Minibinder variants against a Limosilactobacillus acylphosphatase

An exposed β-strand beside a helix poses a mixed chemical problem. A binder has to satisfy the strand's backbone hydrogen-bonding groups while fitting its side chains among both charged and nonpolar neighbours. That was the site here, on acylphosphatase from Limosilactobacillus, and the binder was a 66-residue miniprotein. All structures and changes in binding described below were computed, and none was measured.

Target sequence: MVNVQLTITGHVQGVGFRWGTLKLAQELGITGFVRNQADGTVYVEAQGSDKVVAAFIRRLAAGPTPYAIVDRIRQTAAPLADYDDRFTVRP

Starting binder: ESYIIAVKNKEKGPTIYYRVRNEAQVKAVASLYSSKVAKAIIEGFRKAKAAAGDDDEPIVINIDDN

Modelled complex:
């Protein structure tokens, strides 16, 4: 089990990115959350097995929706947290 | 067709994933790093492209000075 903080840079707001991320997290069993940030990036916390989190990041980088363009993802390790076994979209 | 370059930091620093489509974009990414790391990034891209393999696996570059 690992938890990671992701900052996603690109054309990622206003293109359904957060909802595509939610769908992908539910598909993979990832817990955590996604939100937009004021600087135009998207922020994600993702918790799951090492293999599943790696797959999640790979699919985010490819763009979870057709209109999203991901240029860069910055990944930082985080302590394990309790997300109530859910992945949510936060304001 | 695009490729993912993962630049991993050995000392628990951030890992940065870059989506690149061509050598010009790879060189732009490489320009953010030291000469040694820049060369590794460019060589990793050329090797992956020459291998004609599946592009869903990241090209992993470890920032490693040992």
């Amino acid at each position: 089990m690992v938890n990671v903080q992701l900052t996603i840079t690109g054309h990622v707001q206003g293109v359904g990115f957060r909802w595509g991320t939610l769908k992908l997290a539910q598909e993979l069993g990832i817990t955590g959350f996604v939100r937009n940030q004021a600087d135009g990036t998207v922020y994600v916390e993702a918790q799951g097995s090492d293999k599943v989190v790696a797959a999640f990041i790979r699919r985010l980088a490819a763009g979870p929706t057709p209109y999203a363009i991901v240029d860069r993802i910055r990944q930082t390790a985080a302590p394990l947290a309790d997300y109530d076994d859910r992945f949510t979209v936060r304001p | 067709e695009s490729y993912i370059i993962a630049v991993k930091n050995k000392e628990k620093g951030p890992t940065i994933y870059y989506r690149v489509r061509n050598e010009a974009q790879v060189k732009a990414v490489a320009s953010l790093y030291s000469s040694k790391v820049a060369k590794a990034i460019i060589e990793g891209f050329r090797k992956a492209k020459a291998a004609a393999g599946d592009d869903d696996e990241p090209i992993v570059i470890n920032i490693d000075d040992n």

In the starting model, the binder's second strand ran along the target strand, with binder Thr15, Tyr17 and Arg19 pairing through their backbones with target Gln75, Ile73 and Asp71, respectively. Binder Ile4, on the first strand, and Pro58, in a loop, met the target helix at Ala61 and Arg58. Each step edited the parent, meaning the best design up to that point.

Step 1. I16L left predicted binding about the same. On the binder's second strand, Ile16 had rested against target Arg72, whereas leucine leaned on target Arg74. The isomer seemed simply to trade one arginine contact for a comparable one, and the parent kept its isoleucine.

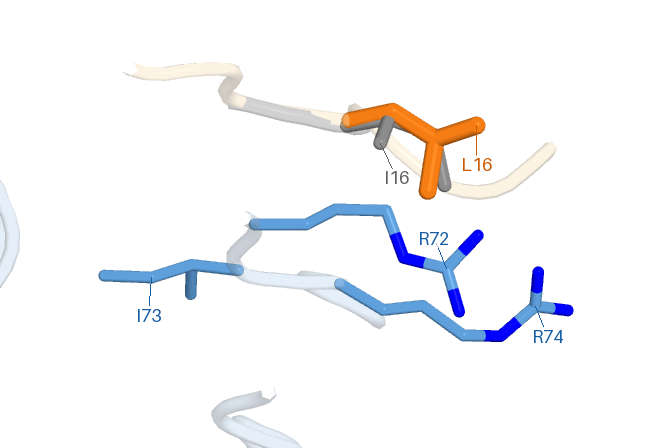
I16L beside target Arg72, Ile73 and Arg74, with the old side chain gray, the new one orange and the target residues blue. Here and below, any dashes link polar atoms that lie close in one sampled model; the text counts only contacts that most of the models share.

Step 2. Y18I, R19A and E57V together ranked far worse. In the parent, binder Tyr18 lay against target Arg72, binder Arg19 hydrogen-bonded to the backbone of target Ala62, and the binder's loop residue Glu57 grazed target Arg58. The variant could not be placed reliably. Shortening two contacting side chains may have been costly, but no single edit could be blamed.

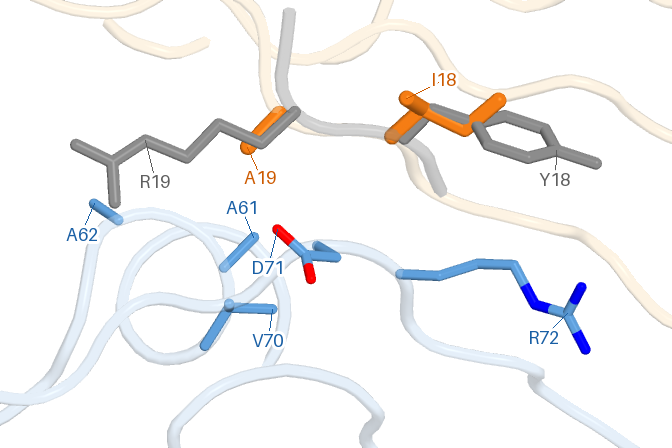
R19A and Y18I with target Ala61, Ala62, Val70, Asp71 and Arg72.

Step 3. T15Y was predicted to destabilize the complex. Binder Thr15 had both paired with and lain against target Gln75, and no dependable pose emerged with tyrosine there. Threonine is compact and β-branched, which favors an extended backbone, so a bulky ring may have suited this part of the strand less well.

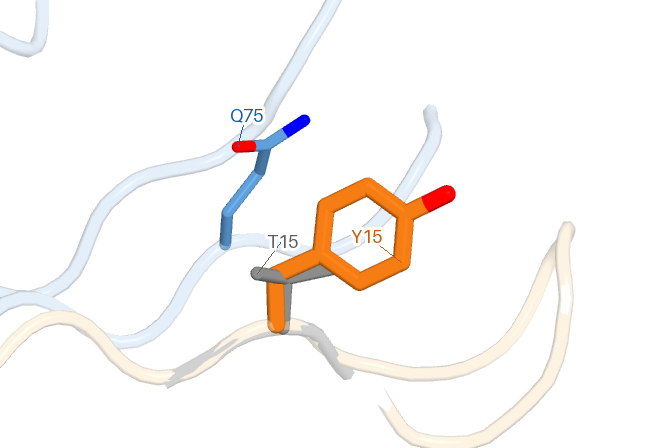
T15Y next to target Gln75.

Step 4. With Y18N, R19N and E57K, predicted binding was far weaker, and the binding mode was uncertain. Asparagine is a poor strand former and offers little surface to replace the binder's Tyr18 ring against target Arg72. The new loop lysine also put positive charge near target Arg58. Any of these could have contributed.

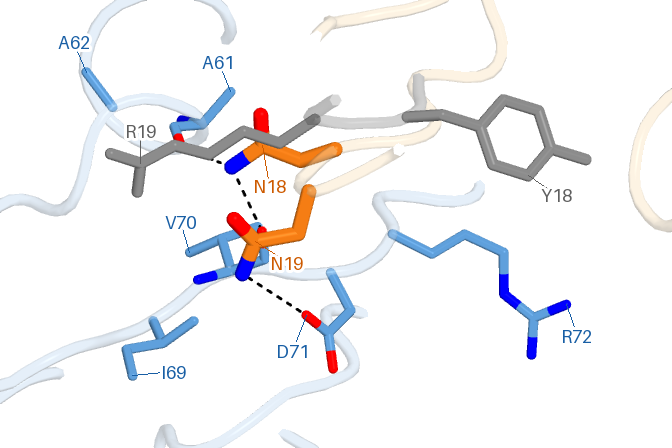
Y18N and R19N with target Ala61, Ala62 and Ile69 through Arg72.

Step 5. Y18E with P58D was expected to reduce affinity greatly. Binder Tyr18 and Pro58 had sat against target Arg72 and Arg58, respectively, so acids might have looked complementary, yet no convincing complex was modelled. Opposite charge apparently did not make up for the packing or shape those rings had supplied.

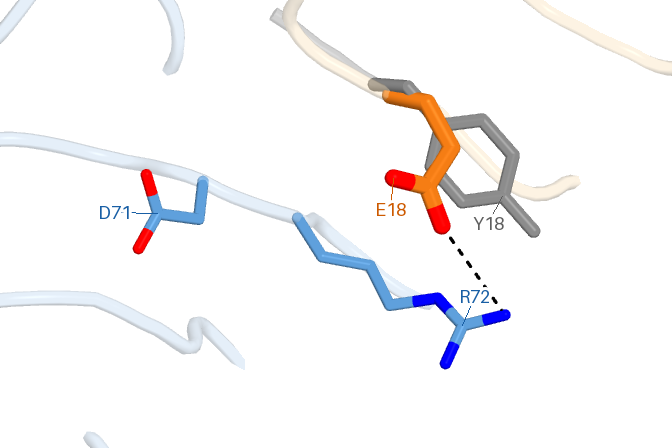
Y18E near target Asp71 and Arg72.

Step 6. The combination of I16M, R19E and E57N was far inferior by the score and gave no trustworthy pose. Glutamate at binder position 19 could not donate arginine's hydrogen bond to the target Ala62 backbone, and it might have been repelled by target Asp71. The edits beside target Arg72 and Arg58 could also have played a part.

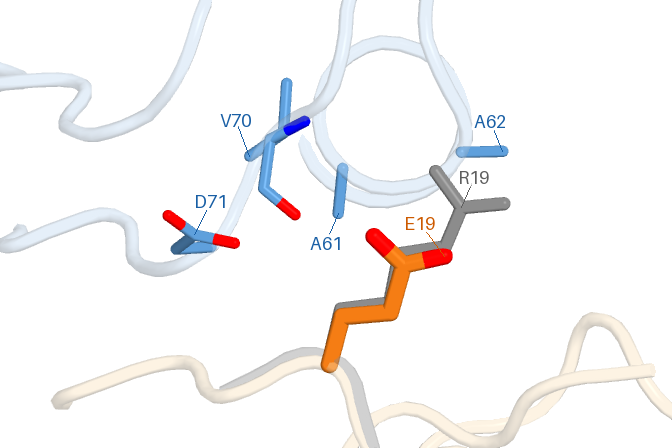
R19E laid onto the parent's pose, with target Ala61, Ala62, Val70 and Asp71.

Step 7. Y17N and R19E made predicted binding far weaker. Binder Tyr17 had bridged the target's helix and strand, touching Ile57, Ile73 and Gln75 and hydrogen-bonding to the last. The new contacts were unresolved, but asparagine was probably too short to do the same. Its effect could not be separated from that of the glutamate.

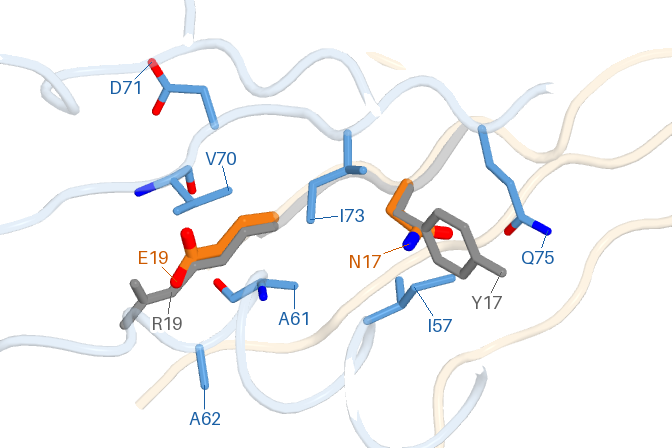
Y17N and R19E laid onto the parent's pose, with target Ile57, Ala62, Asp71, Ile73 and Gln75.

Step 8. Y17Q plus D56P ranked far worse, leaving the binder's placement in doubt. Binder Asp56, in the loop, had only brushed target Arg58, so losing the Tyr17 ring from between target Ile57 and Ile73 seemed the likelier cause. Proline could nevertheless have distorted the loop.

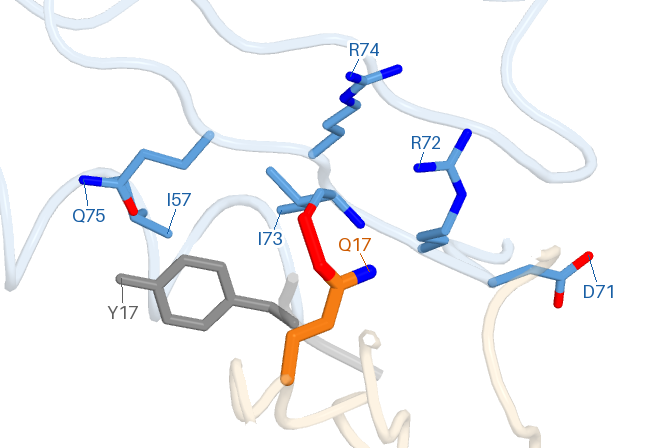
Y17Q with target Ile57 and the strand from Asp71 to Gln75.

Step 9. T15M was expected to reduce affinity. Threonine's contacts with target Gln75 gave way to an ill-defined pose, as they had with tyrosine. Since a flexible side chain also fared poorly at this binder position, the trouble probably lay in added length or lost β-branching.

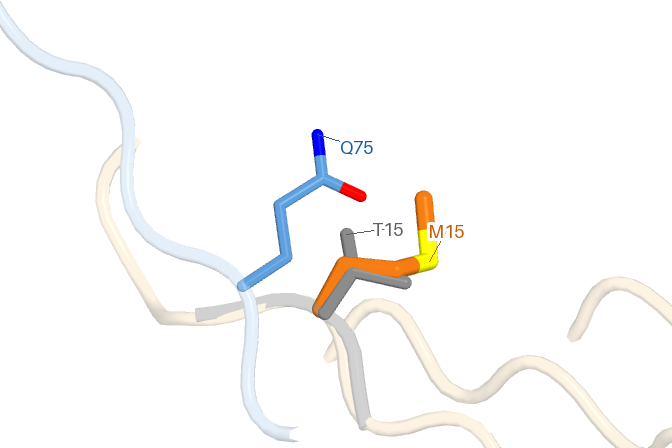
T15M next to target Gln75.

Step 10. Together, T15Q and P58N were inferior by the score. They altered the binder's strand opposite target Gln75 and its loop against target Arg58. The resulting model was too uncertain to show which change mattered more.

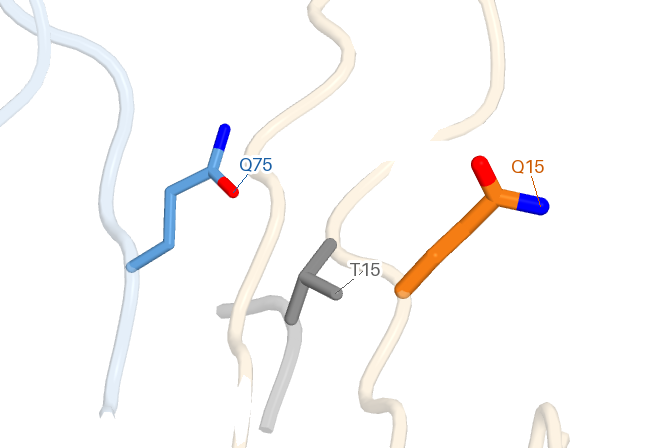
T15Q laid onto the parent's pose beside target Gln75.

Step 11. Y17Q with Y18F was predicted to destabilize the complex severely, and no reliable arrangement was found. Phenylalanine retained the ring that had met target Arg72, whereas glutamine removed the one that had met target Ile57 and Ile73. Suspicion again fell on binder position 17, although that edit was not isolated.

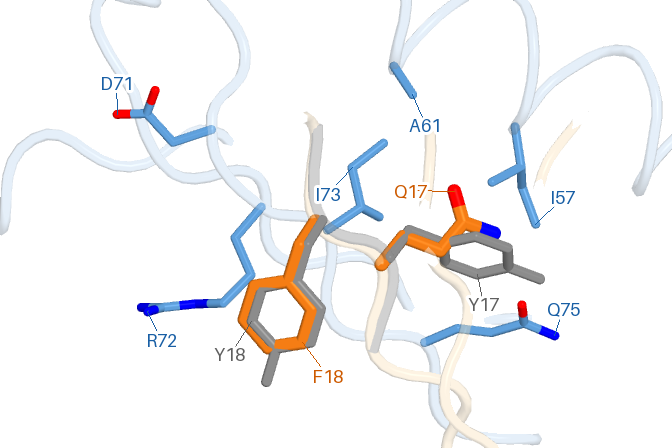
Y17Q and Y18F laid onto the parent's pose, with target Ile57, Arg72, Ile73 and Gln75.

Step 12. T15Q alone gave weaker predicted binding, so it was harmful even without the loop edit of step 10. Its contacts with target Gln75 could not be established. Aromatic, nonpolar and polar replacements had now all fallen short of binder Thr15, consistent with a preference for a small, branched residue.

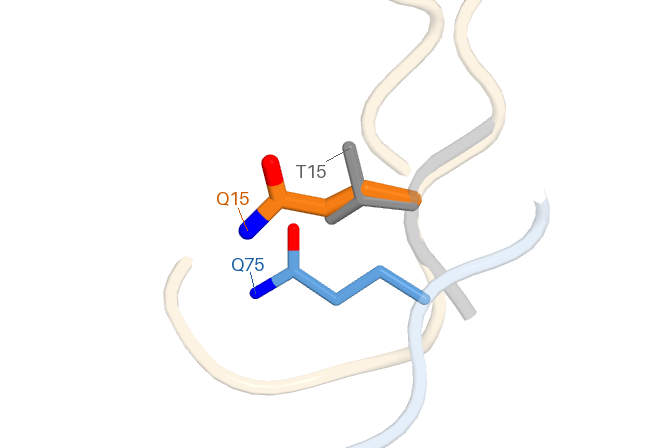
T15Q next to target Gln75.

Step 13. P14N and I16K ranked far worse. Binder Pro14 had rested on target Arg74, and binder Ile16 on target Arg72. There was no credible pose to inspect, but a lysine between those arginines would plausibly have been repelled, and the loss of proline may have added to the cost.

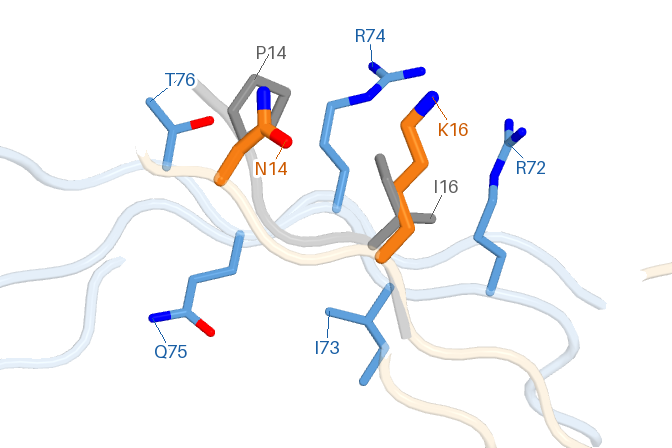
P14N and I16K along target Arg72 through Thr76.

Step 14. P14K with I16V ranked about level with the parent and was not carried forward. Binder Lys14 only skimmed target Gln75 and Thr76, while binder Val16 touched both target Arg72 and Arg74. Binder Gly13 gained a backbone hydrogen bond with target Ala77, and binder Val60 replaced Pro58 against target Arg58. The gains and losses appeared to cancel.

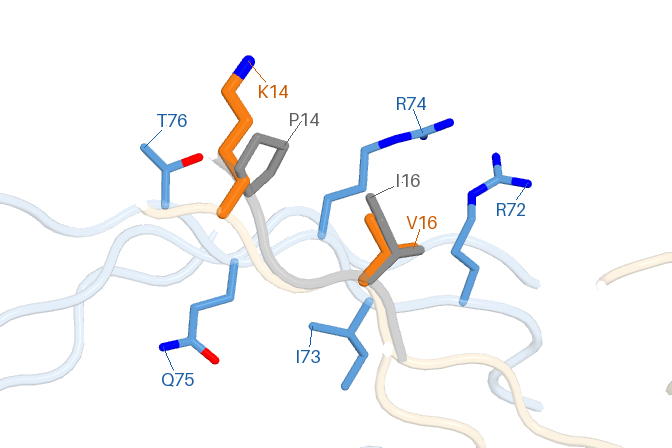
I16V and P14K along target Arg72 through Thr76.

Step 15. R19V made predicted binding far stronger, and this variant became the parent. Binder position 19 gave up its hydrogen bond to target Ala62 but kept its backbone pairing with target Asp71, and the valine nestled against target Ala61, Val70 and Asp71. This single edit suggested that compact nonpolar packing between helix and strand was worth more than arginine's long polar reach.

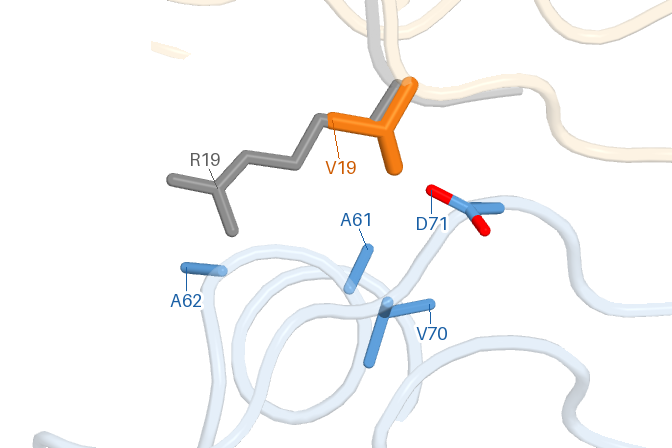
R19V among target Ala61, Ala62, Val70 and Asp71.

Step 16. P14E and P58E were expected to enhance affinity, and both were kept. Binder Glu14 preserved the contact with target Arg74 and added target Thr76, while binder Glu58 touched target Arg58 more lightly than proline had. Neither formed a salt bridge in this model. General attraction to the arginine-rich surface was a plausible explanation, though the credit could not be divided.

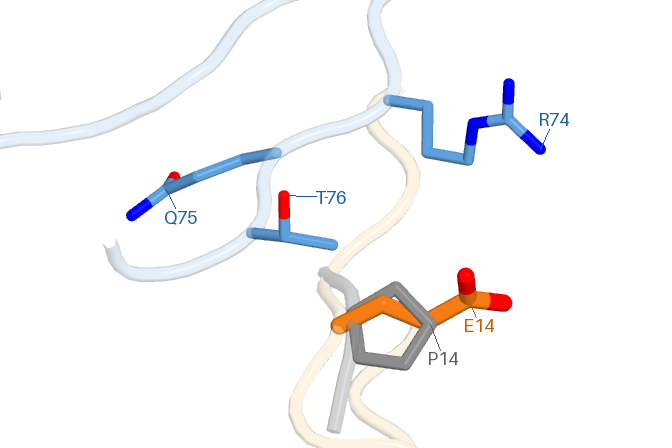
P14E beside target Arg74, Gln75 and Thr76.

Step 17. E1R, S2L and V19P were predicted to stabilize the complex, and all passed into the parent. Binder Leu2, on the first strand, reached target Ala62 where serine had made no lasting contact, while binder residue 1 stayed uninvolved. Binder Pro19, lacking an amide hydrogen, lost the backbone bond to target Asp71 but still fitted against target Ala61 and Val70. Binder Glu58 also settled onto target Arg58. Added contact with the helix may have outweighed the lost bond.

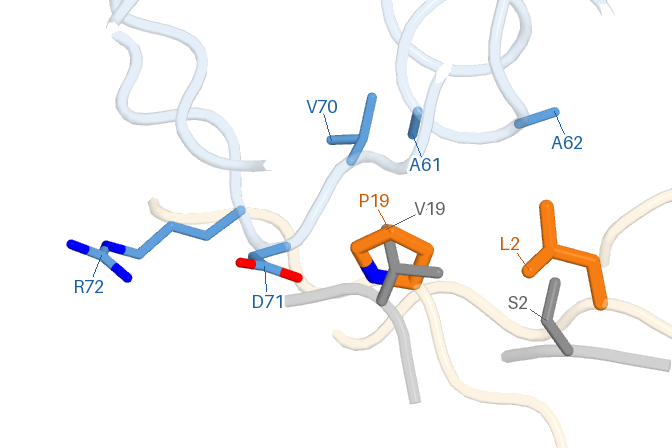
V19P and S2L with target Ala61, Ala62, Val70, Asp71 and Arg72.

Step 18. T15Q, Y17A and P19M ranked worse than the parent. The backbone pairing held at binder positions 15 and 17, and Met19 restored it with target Asp71 while packing broadly. However, binder Ala17 lost tyrosine's side-chain contacts with target Ile57, Ile73 and Gln75, and binder Ile4 and Val60 lost theirs with the target helix. Backbone bonds apparently could not replace that packing, although T15Q, unfavorable by itself earlier, may have shared the blame.

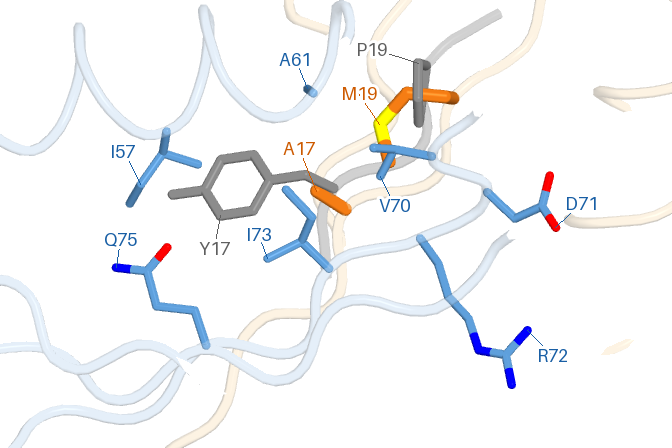
P19M and Y17A with target Ile57, Ala61, Val70, Asp71, Ile73 and Gln75.

Step 19. With L2V, I16T and E58K, predicted binding was weaker. Binder Val2 scarcely reached target Ala62, and binder Thr16 touched target Arg72 but not Arg74, both of which the parent's isoleucine had covered. Binder Lys58 shifted to target Ala62, forfeiting the salt bridge that Glu58 made with target Arg58 in this parent. A regained contact between binder Glu14 and target Thr76 seemingly did not offset the thinner packing and reversed charge.

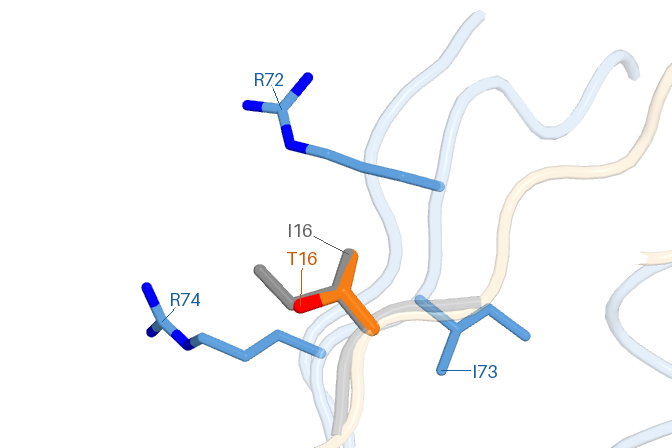
I16T beside target Arg72, Ile73 and Arg74.

The best design overall came from step 17. It differed from the start by E1R, S2L, P14E, R19P and P58E, ranked far better, and had a confidently modelled interface.

Final binder: RLYIIAVKNKEKGETIYYPVRNEAQVKAVASLYSSKVAKAIIEGFRKAKAAAGDDDEEIVINIDDN

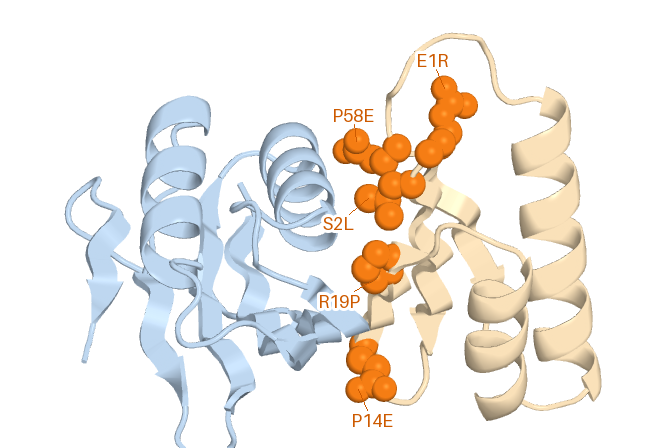
The whole final complex, with the target pale blue, the binder pale orange and the side chains that differ from the start as orange spheres.

The predictions favored a binder strand paired through positions 15 and 17 with target Gln75 and Ile73. Threonine was preferred at 15, and tyrosine at 17, where its ring reached target Ile57. Tyrosine also suited binder position 18, against target Arg72, though neither tyrosine was ever edited alone. The clearest preference was for a compact nonpolar residue at binder position 19 against target Ala61 and Val70, either valine or, alongside other edits, proline.

Around that core, the favored binder had a branched aliphatic residue at 16 near target Arg72 and Arg74, and used its Leu2, Ile4 and Val60 to cover the target helix. Glutamates at binder positions 14 and 58, introduced together, faced target Arg74 and Arg58. The predictions argued against longer side chains at binder position 15 and, on the evidence of combined edits, against removing the rings at 17 and 18, placing asparagine or glutamate at 19, or putting lysine at 16 or 58 beside the target's arginines.